# Tuning a nanobody against a DUF2958 protein

The target was a DUF2958 domain-containing protein from Bacteroidales.

Target sequence: MITSELQKRLADYPLYSQDGKHKDALCIAVFYLGNIRWYIMEGQQEGNDFTLYGIVTGLQETEYGYQSVTEMESITYDASEYGLGTLRIEQDKDFKPCTLAEIEDAELQAFLSRLYDKD

Starting nanobody: QLQLVESGGGLVQAGGSMRLSCAASRNIGAYDLGWHRQAPGKQRELVAKILGDHTVYADSVKGRFTISRDNTKNTVYLQMNSLKVEDTAVYYCAAVNIFTSRLYWGQGTQVTVSS

Predicted structure:
Amino acid sequence: MITSELQKRLADYPLYSQDGKHKDALCIAVFYLGNIRWYIMEGQQEGNDFTLYGIVTGLQETEYGYQSVTEMESITYDASEYGLGTLRIEQDKDFKPCTLAEIEDAELQAFLSRLYDKD
Amino acid sequence: QLQLVESGGGLVQAGGSMRLSCAASRNIGAYDLGWHRQAPGKQRELVAKILGDHTVYADSVKGRFTISRDNTKNTVYLQMNSLKVEDTAVYYCAAVNIFTSRLYWGQGTQVTVSS
């Protein structure tokens, strides 16, 4: 899950490094499983694991959260009836870093507006 | 715990159309969602299912039925067109959590197709 390219990108964005940037925080990578998206802004190694920080959409609520890479790698789902084989959380390889404000995800943009546009 | 409630069933003449709805008590983004049916004297069978943008249909309903979902309403739909008497059954909504593989069922809604 943490490729050499991703680790290189995250070297400048450790945990807490984008505090206060709100919608201007840079999204470094996107992970997905089905309709679920992890928009990752920060990450660093913590012991024998790697911690990612970002916003998750496609679940009960859109939220900021910390994610264990070991836990994310452990999730699998048999989707062979769809012709998809076994699903895992995967990185969107076509994603290029941009700010949260620039991401085309209606659920994400609604969340960011609720959190920041009232003030 | 996920609760599923079907609606939209009833009596319809052959050749007609009907839309079933399944309202979920929680966000459905983490679920493999489907419709199953059980006709009198038969075993429950898959009708259609949807995961993300991917769909699977039973051969008996391909081209006539369409499954869809609206994540903002936590609802999955089954649009049934060109209905046949053999489509008469109780239709059940089903959901499988893609993290845990746990299966949930609705209580079912009756669809009766008259000739």

All structures and effects described here were computed, and none was measured in an experiment.

## Step 1: Leu33→Arg

The binder's Leu33, in CDR1, only grazed target Tyr82. With arginine there, predicted affinity held about level, and the starting design remained the incumbent. Arg33 made no lasting contact, suggesting that this position contributed little to the interface.

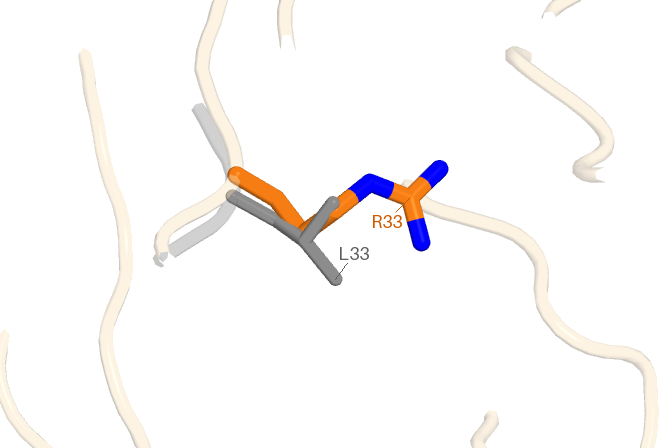
Binder Leu33→Arg, with the old side chain gray and the new one orange; target residues, blue in close-ups, are too distant to appear. In every panel, a dashed line is a polar contact in that particular model; the text goes by what most predictions agree on, which may be fewer bonds.

## Step 2: Lys49→Tyr

Lys49 in CDR2 formed a salt bridge with target Glu81 and lay against Tyr82. Predicted affinity fell sharply, and the variant had no reliable binding pose. Tyrosine probably failed because its neutral, rigid ring could not replace the charge pairing.

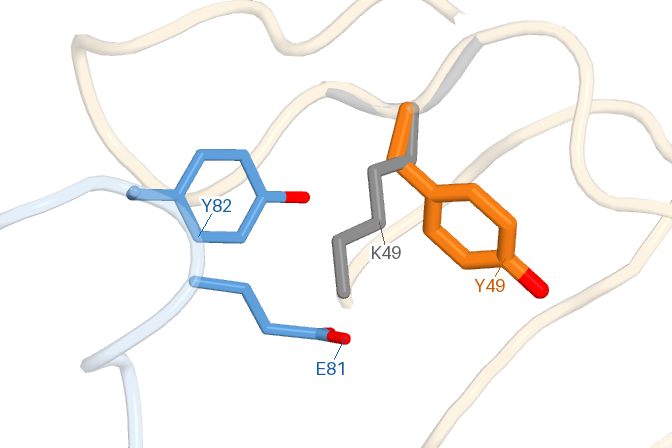
Lys49→Tyr, overlaid on the earlier pose, with target Glu81 and Tyr82.

## Step 3: Asp32→Leu and Val56→Tyr

Asp32 in CDR1 touched and hydrogen-bonded to target Tyr77 and Tyr82, while Val56 in CDR2 rested against Tyr82. Together the changes caused a large fall in predicted affinity. No dependable complex emerged. Leucine cannot accept hydrogen bonds from tyrosine hydroxyls, although crowding by the binder's new Tyr56 may also have mattered.

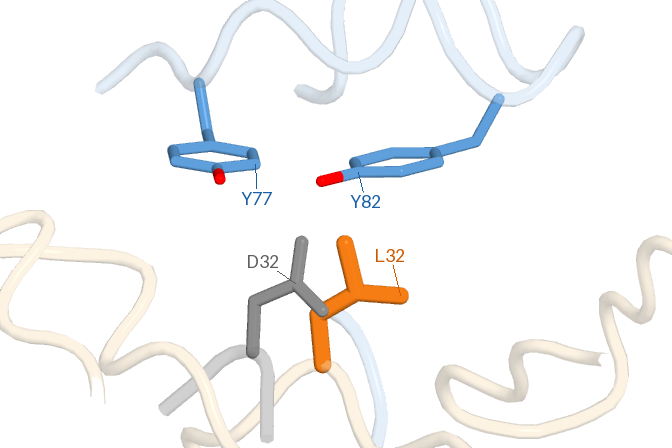
Asp32→Leu beside target Tyr77 and Tyr82.

## Step 4: Asp32→Tyr

This time binder Asp32, the partner of target Tyr77 and Tyr82, was changed alone. Predicted affinity fell steeply, leaving the pose uncertain. Tyrosine can form hydrogen bonds, but its hydroxyl presumably reached too far to stand in for a compact carboxylate.

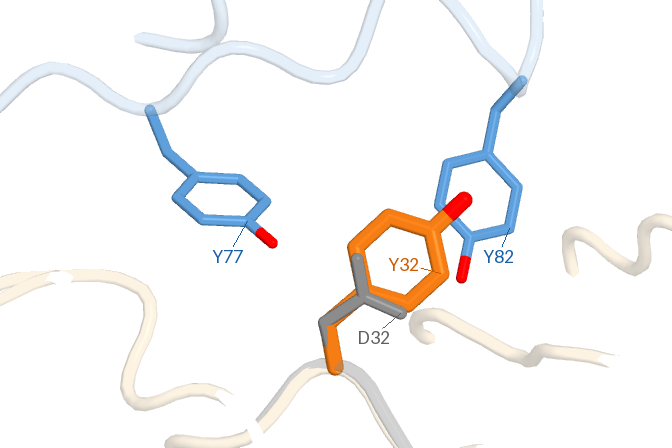
Asp32→Tyr, overlaid on the earlier pose, with target Tyr77 and Tyr82.

## Step 5: Leu51→Ile

Leu51 in CDR2 nestled against target Tyr77 and Tyr82. Swapping it for its isomer sent predicted affinity far down. The variant could not be placed reliably. Since size and hydrophobicity were preserved, shape was the likely cause: isoleucine branches closer to the backbone.

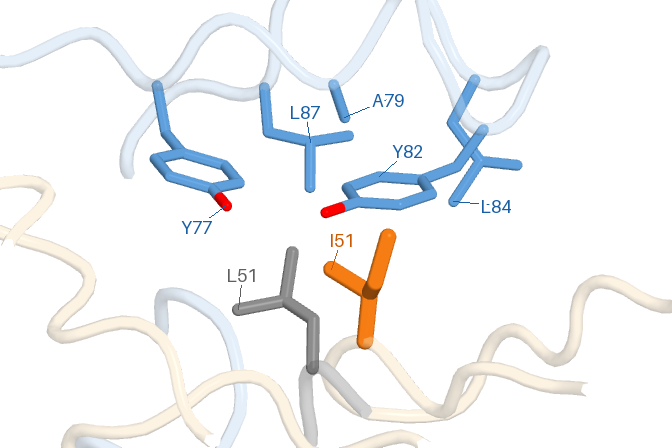
Leu51→Ile among target Tyr77, Ala79, Tyr82, Leu84 and Leu87.

## Step 6: Asp32→Ile

Isoleucine replaced the binder aspartate that bridged target Tyr77 and Tyr82. The fall in predicted affinity was large, and no convincing pose remained. A hydrocarbon side chain probably left both tyrosine hydroxyls without their partner.

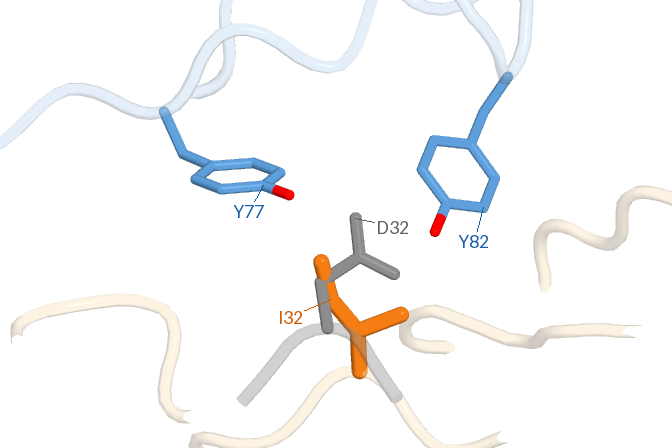
Asp32→Ile with target Tyr77 and Tyr82.

## Step 7: Ala30→Gly and Ile98→Leu

Ala30 in CDR1 touched target Ile36, and Ile98 in CDR3 met target Leu33 and Tyr77. Predicted affinity hardly moved, so neither change was kept. Gly30 only skimmed target Ile36 and Gly58, while Leu98 retained isoleucine's partners. Both sites seemed tolerant of modest differences in shape.

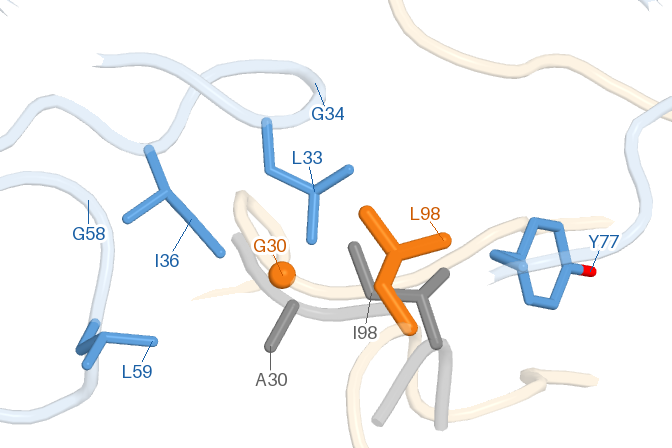
Ile98→Leu and Ala30→Gly near target Leu33, Ile36, Gly58 and Tyr77.

## Step 8: Arg26→Val and Asp32→Ser

In CDR1, Arg26 brushed target Gln60, and Asp32 held target Tyr77 and Tyr82. Predicted affinity fell heavily with this pair, and the binding geometry was unresolved. Serine may have been too short to bridge the tyrosines, though its effect was not separated from valine's.

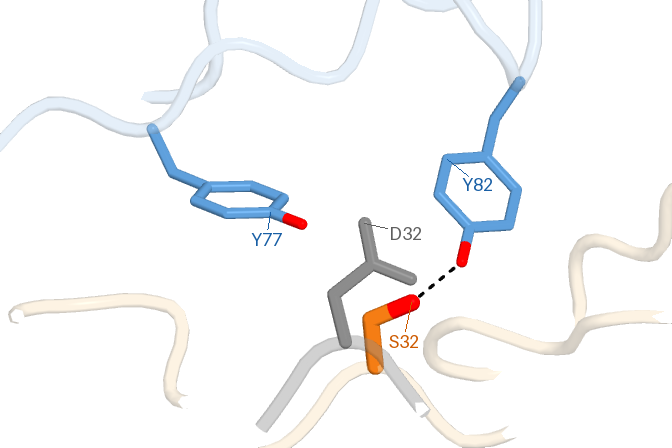
Asp32→Ser next to target Tyr77 and Tyr82.

## Step 9: Lys49→Tyr and Gly52→Tyr

Both changes lay in CDR2, where Lys49 paired with target Glu81 and Gly52 scarcely reached target Asn35. Predicted affinity ended far below the incumbent's, with no trustworthy pose. Lys49→Tyr had done that alone, so this step revealed little about position 52.

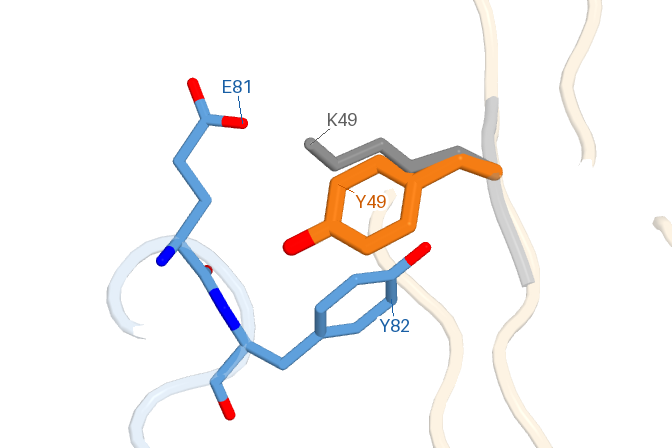
Lys49→Tyr, superimposed on the earlier pose, beside target Glu81 and Tyr82.

## Step 10: Asp32→Asn and His54→Ala

Binder Asp32 bonded to target Tyr77 and Tyr82, and His54 in CDR2 leaned on target Tyr82 and Leu84. A steep fall in predicted affinity followed. The new contacts could not be assigned. Losing aspartate's charge, losing histidine's ring, or both could have been responsible.

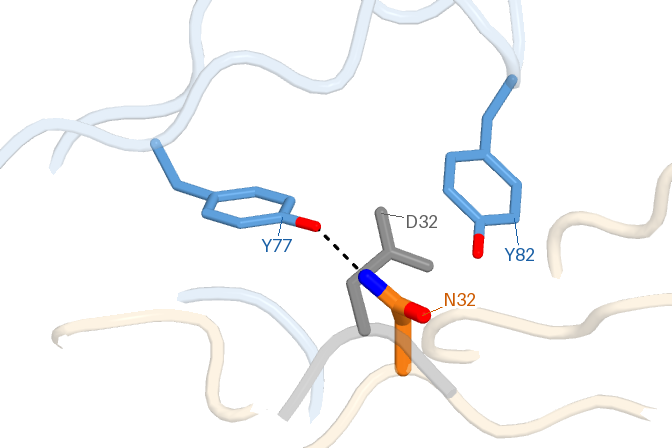
Asp32→Asn alongside target Tyr77 and Tyr82.

## Step 11: Phe99→Leu

Phe99 in CDR3 occupied a hydrophobic patch formed by target Leu33, Ile36, Leu59 and Ile75. Predicted affinity rose sharply, and this variant became the incumbent. Leu99 contacted target Ile36, Trp38 and Ile75, and binder Arg26 gained a hydrogen bond to target Gln60. The smaller side chain probably fitted the patch better than a flat ring and let the binder settle differently.

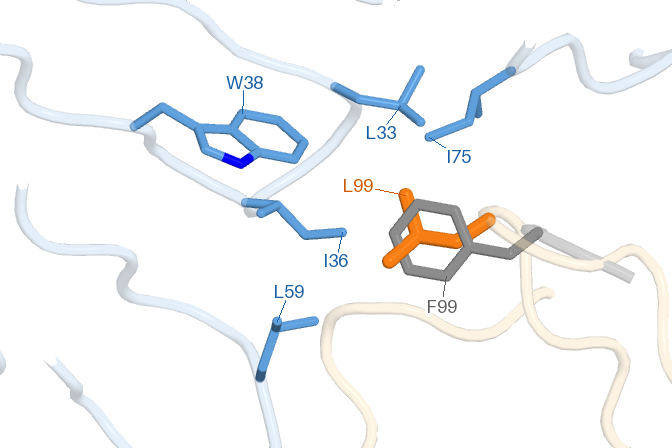
Phe99→Leu among target Leu33, Ile36, Trp38, Leu59 and Ile75.

## Step 12: Leu51→Met and His54→Phe

In the new incumbent, Leu51 touched target Tyr82 and hydrogen-bonded to it through the binder backbone, while His54 met target Tyr82 and Leu84. Replacing both made predicted affinity fall a long way. No pose was convincing, but a longer chain or a larger ring may have crowded Tyr82.

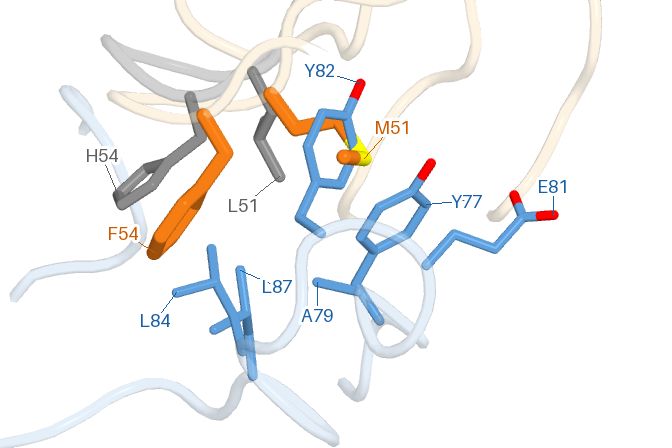
His54→Phe and Leu51→Met, overlaid on the earlier pose, near target Tyr77, Tyr82 and Leu84.

## Step 13: Gly52→Asp and Ser101→Asn

Gly52 in CDR2 now lacked any stable contact, and Ser101 in CDR3 only grazed target Thr76 and Tyr77. Predicted affinity rose, and both changes joined the incumbent. Asp52 touched target Gly34 and hydrogen-bonded to Asn35. Asn101 bonded to the backbone of target Thr76 and lay against Tyr77. These longer polar side chains apparently reached partners at the rim, though neither was tested alone.

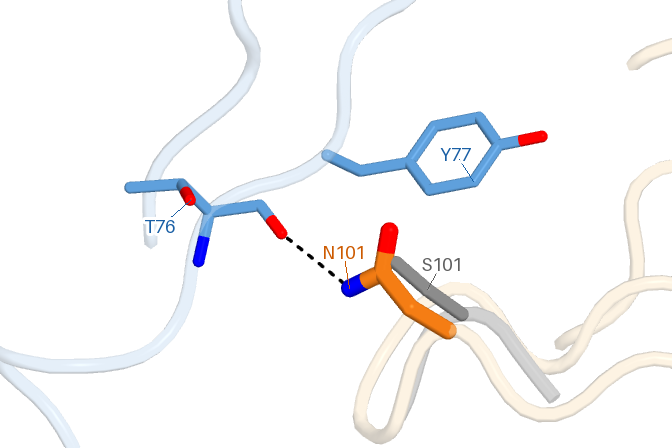
Ser101→Asn with target Thr76 and Tyr77.

## Step 14: Asp32→Thr and Leu99→Ile

Binder Asp32 still bridged target Tyr77 and Tyr82, and Leu99 sat against target Ile36, Trp38, Leu59 and Ile75. Predicted affinity fell by a wide margin. Thr32 touched both tyrosines without hydrogen-bonding to them, and binder Ile50 and Leu51 lost their backbone bonds to Tyr82. Ile99 kept leucine's partners except Leu59. The broken polar network seemed the likelier cause, but isoleucine may have contributed.

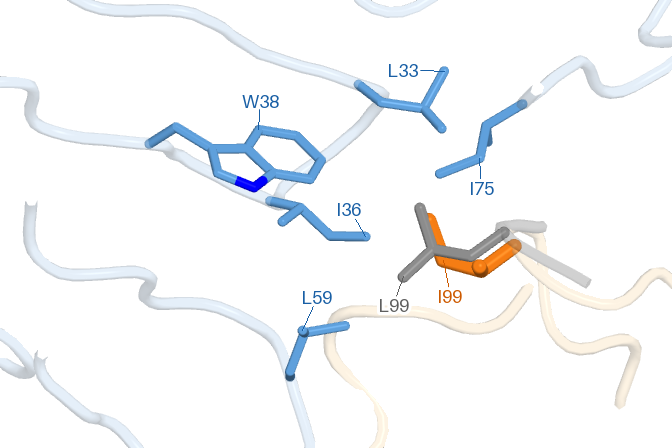
Leu99→Ile amid target Leu33, Ile36, Trp38, Leu59 and Ile75.

## Step 15: Ala30→Gly and Asp52→Glu

Binder Ala30 contacted target Ile36, while Asp52 touched target Gly34 and bonded to Asn35. Predicted affinity was essentially unchanged, and the incumbent stayed. Gly30 again skimmed target Ile36 and Gly58. Glu52 lay against target Gly34 and Asn35 and bonded to the latter's backbone, suggesting that this loop could accommodate either acid.

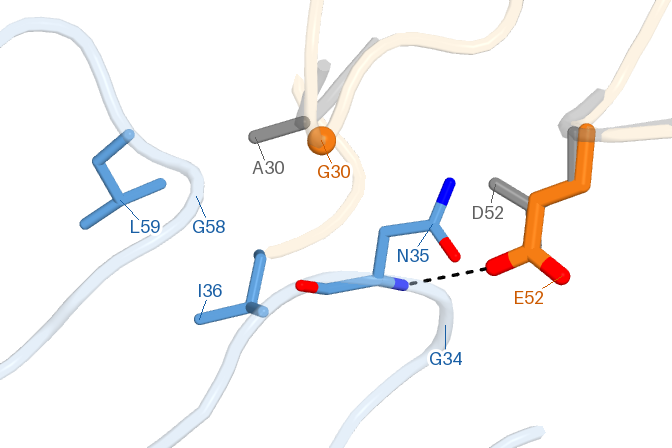
Asp52→Glu and Ala30→Gly near target Gly34, Asn35, Ile36 and Gly58.

## Step 16: Thr55→Tyr and Asn101→Phe

Thr55 in CDR2 made only glancing contact with target Tyr82, and Asn101 in CDR3 engaged target Tyr77 and the Thr76 backbone. With aromatics at both sites, predicted affinity fell drastically and the pose became unreliable. Phenylalanine's side chain could not keep the hydrogen bond, and either ring might have been too bulky.

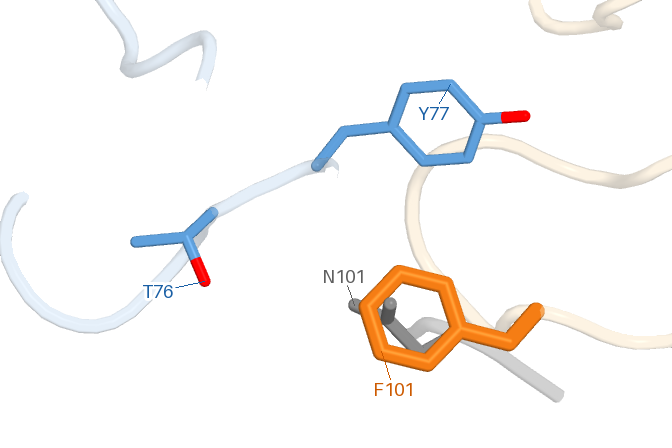
Asn101→Phe beside target Thr76 and Tyr77.

## Step 17: His54→Gly

This change removed the CDR2 ring that rested on target Tyr82 and Leu84. Predicted affinity fell severely. No credible complex was obtained, probably because that packing was gone, although glycine may also have loosened the loop.

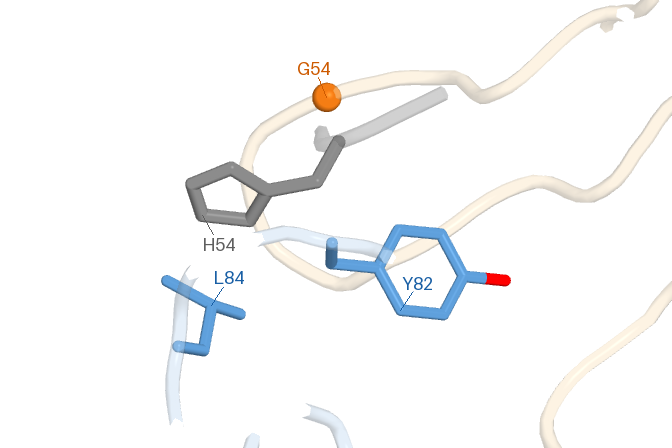
His54→Gly, overlaid on the earlier pose, with target Tyr82 and Leu84.

## Step 18: Asn97→Ser and Ile98→Leu

In CDR3, Asn97 brushed target Tyr77, and Ile98 contacted target Leu33, Ile36 and Tyr77. The pair left predicted affinity about where it was and was not adopted. Ser97 remained peripheral, Leu98 lost target Ile36, and binder Asp52 lost its bond to target Asn35. Those contacts were perhaps minor, since nothing visible made up for them.

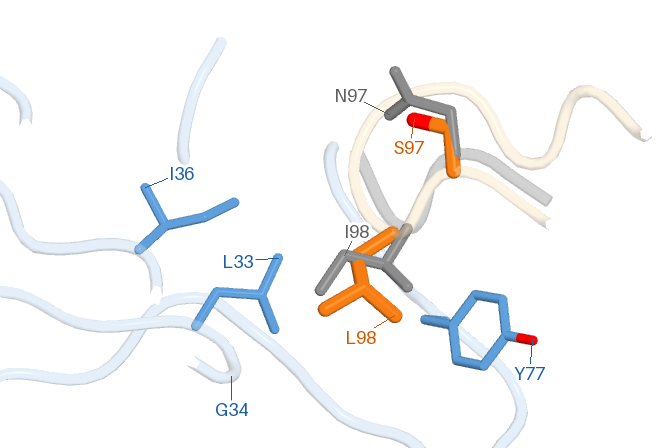
Ile98→Leu and Asn97→Ser with target Leu33, Gly34, Ile36 and Tyr77.

## Step 19: Arg26→Gly and Gly29→Leu

In CDR1, Arg26 touched and hydrogen-bonded to target Gln60, while Gly29 scarcely reached target Asn35 and Gly58. A rise in predicted affinity made this variant the incumbent. Gly26 gave up the hydrogen bond, but Leu29 packed against Asn35 and Gly58. The added packing plausibly outweighed that loss, though glycine's flexibility could also have helped.

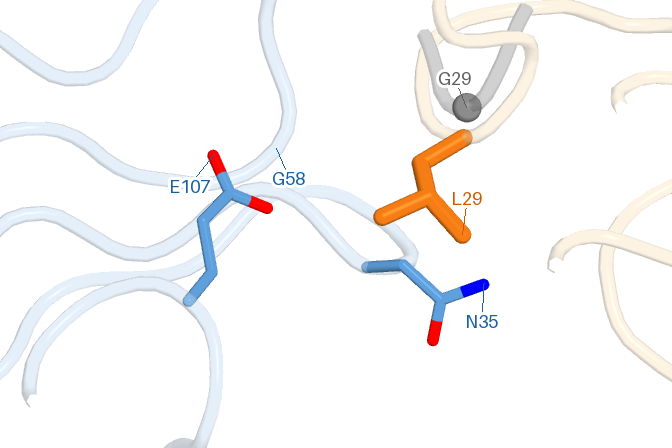
Gly29→Leu near target Asn35, Gly58 and Glu107.

## The best design and what the target wants

The best design carried Arg26→Gly, Gly29→Leu, Gly52→Asp, Phe99→Leu and Ser101→Asn. Its modelled interface was confident, and its predicted affinity stood far above that of the start.

Final sequence: QLQLVESGGGLVQAGGSMRLSCAASGNILAYDLGWHRQAPGKQRELVAKILDDHTVYADSVKGRFTISRDNTKNTVYLQMNSLKVEDTAVYYCAAVNILTNRLYWGQGTQVTVSS

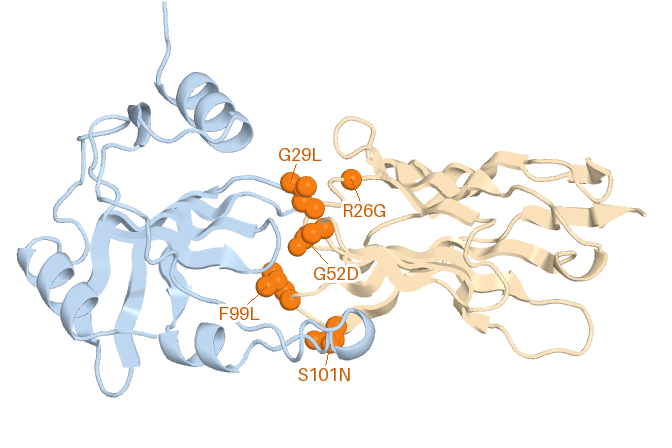
The final complex, with the target pale blue, the binder pale orange and side chains that differ from the start as orange spheres.

The predictions favored a closely fitted setting for target Tyr77 and Tyr82. Binder Asp32 hydrogen-bonded to both, and Val96 and Ile98 lay against Tyr77. Leu51, His54 and Val56 surrounded Tyr82, which also bonded to the CDR2 backbone, while the positive Lys49 paired with target Glu81.

At the hydrophobic patch around target Ile36, Trp38 and Ile75, they favored leucine over phenylalanine at binder position 99, the only gain traced to a single change. At the rim, they favored designs with a hydrophobic Leu29 and hydrogen-bonding side chains at 52 and 101, although these came from paired changes. Binder positions 30, 33, 97 and 98 tolerated the substitutions tried.

The changes to avoid, on these predictions, were mostly around the target's tyrosine pair: replacing binder Asp32, trading Lys49 for an aromatic, shifting the branch point of Leu51 or stripping the ring from His54. Adding aromatics at binder positions 55 and 101 together was also strongly disfavored.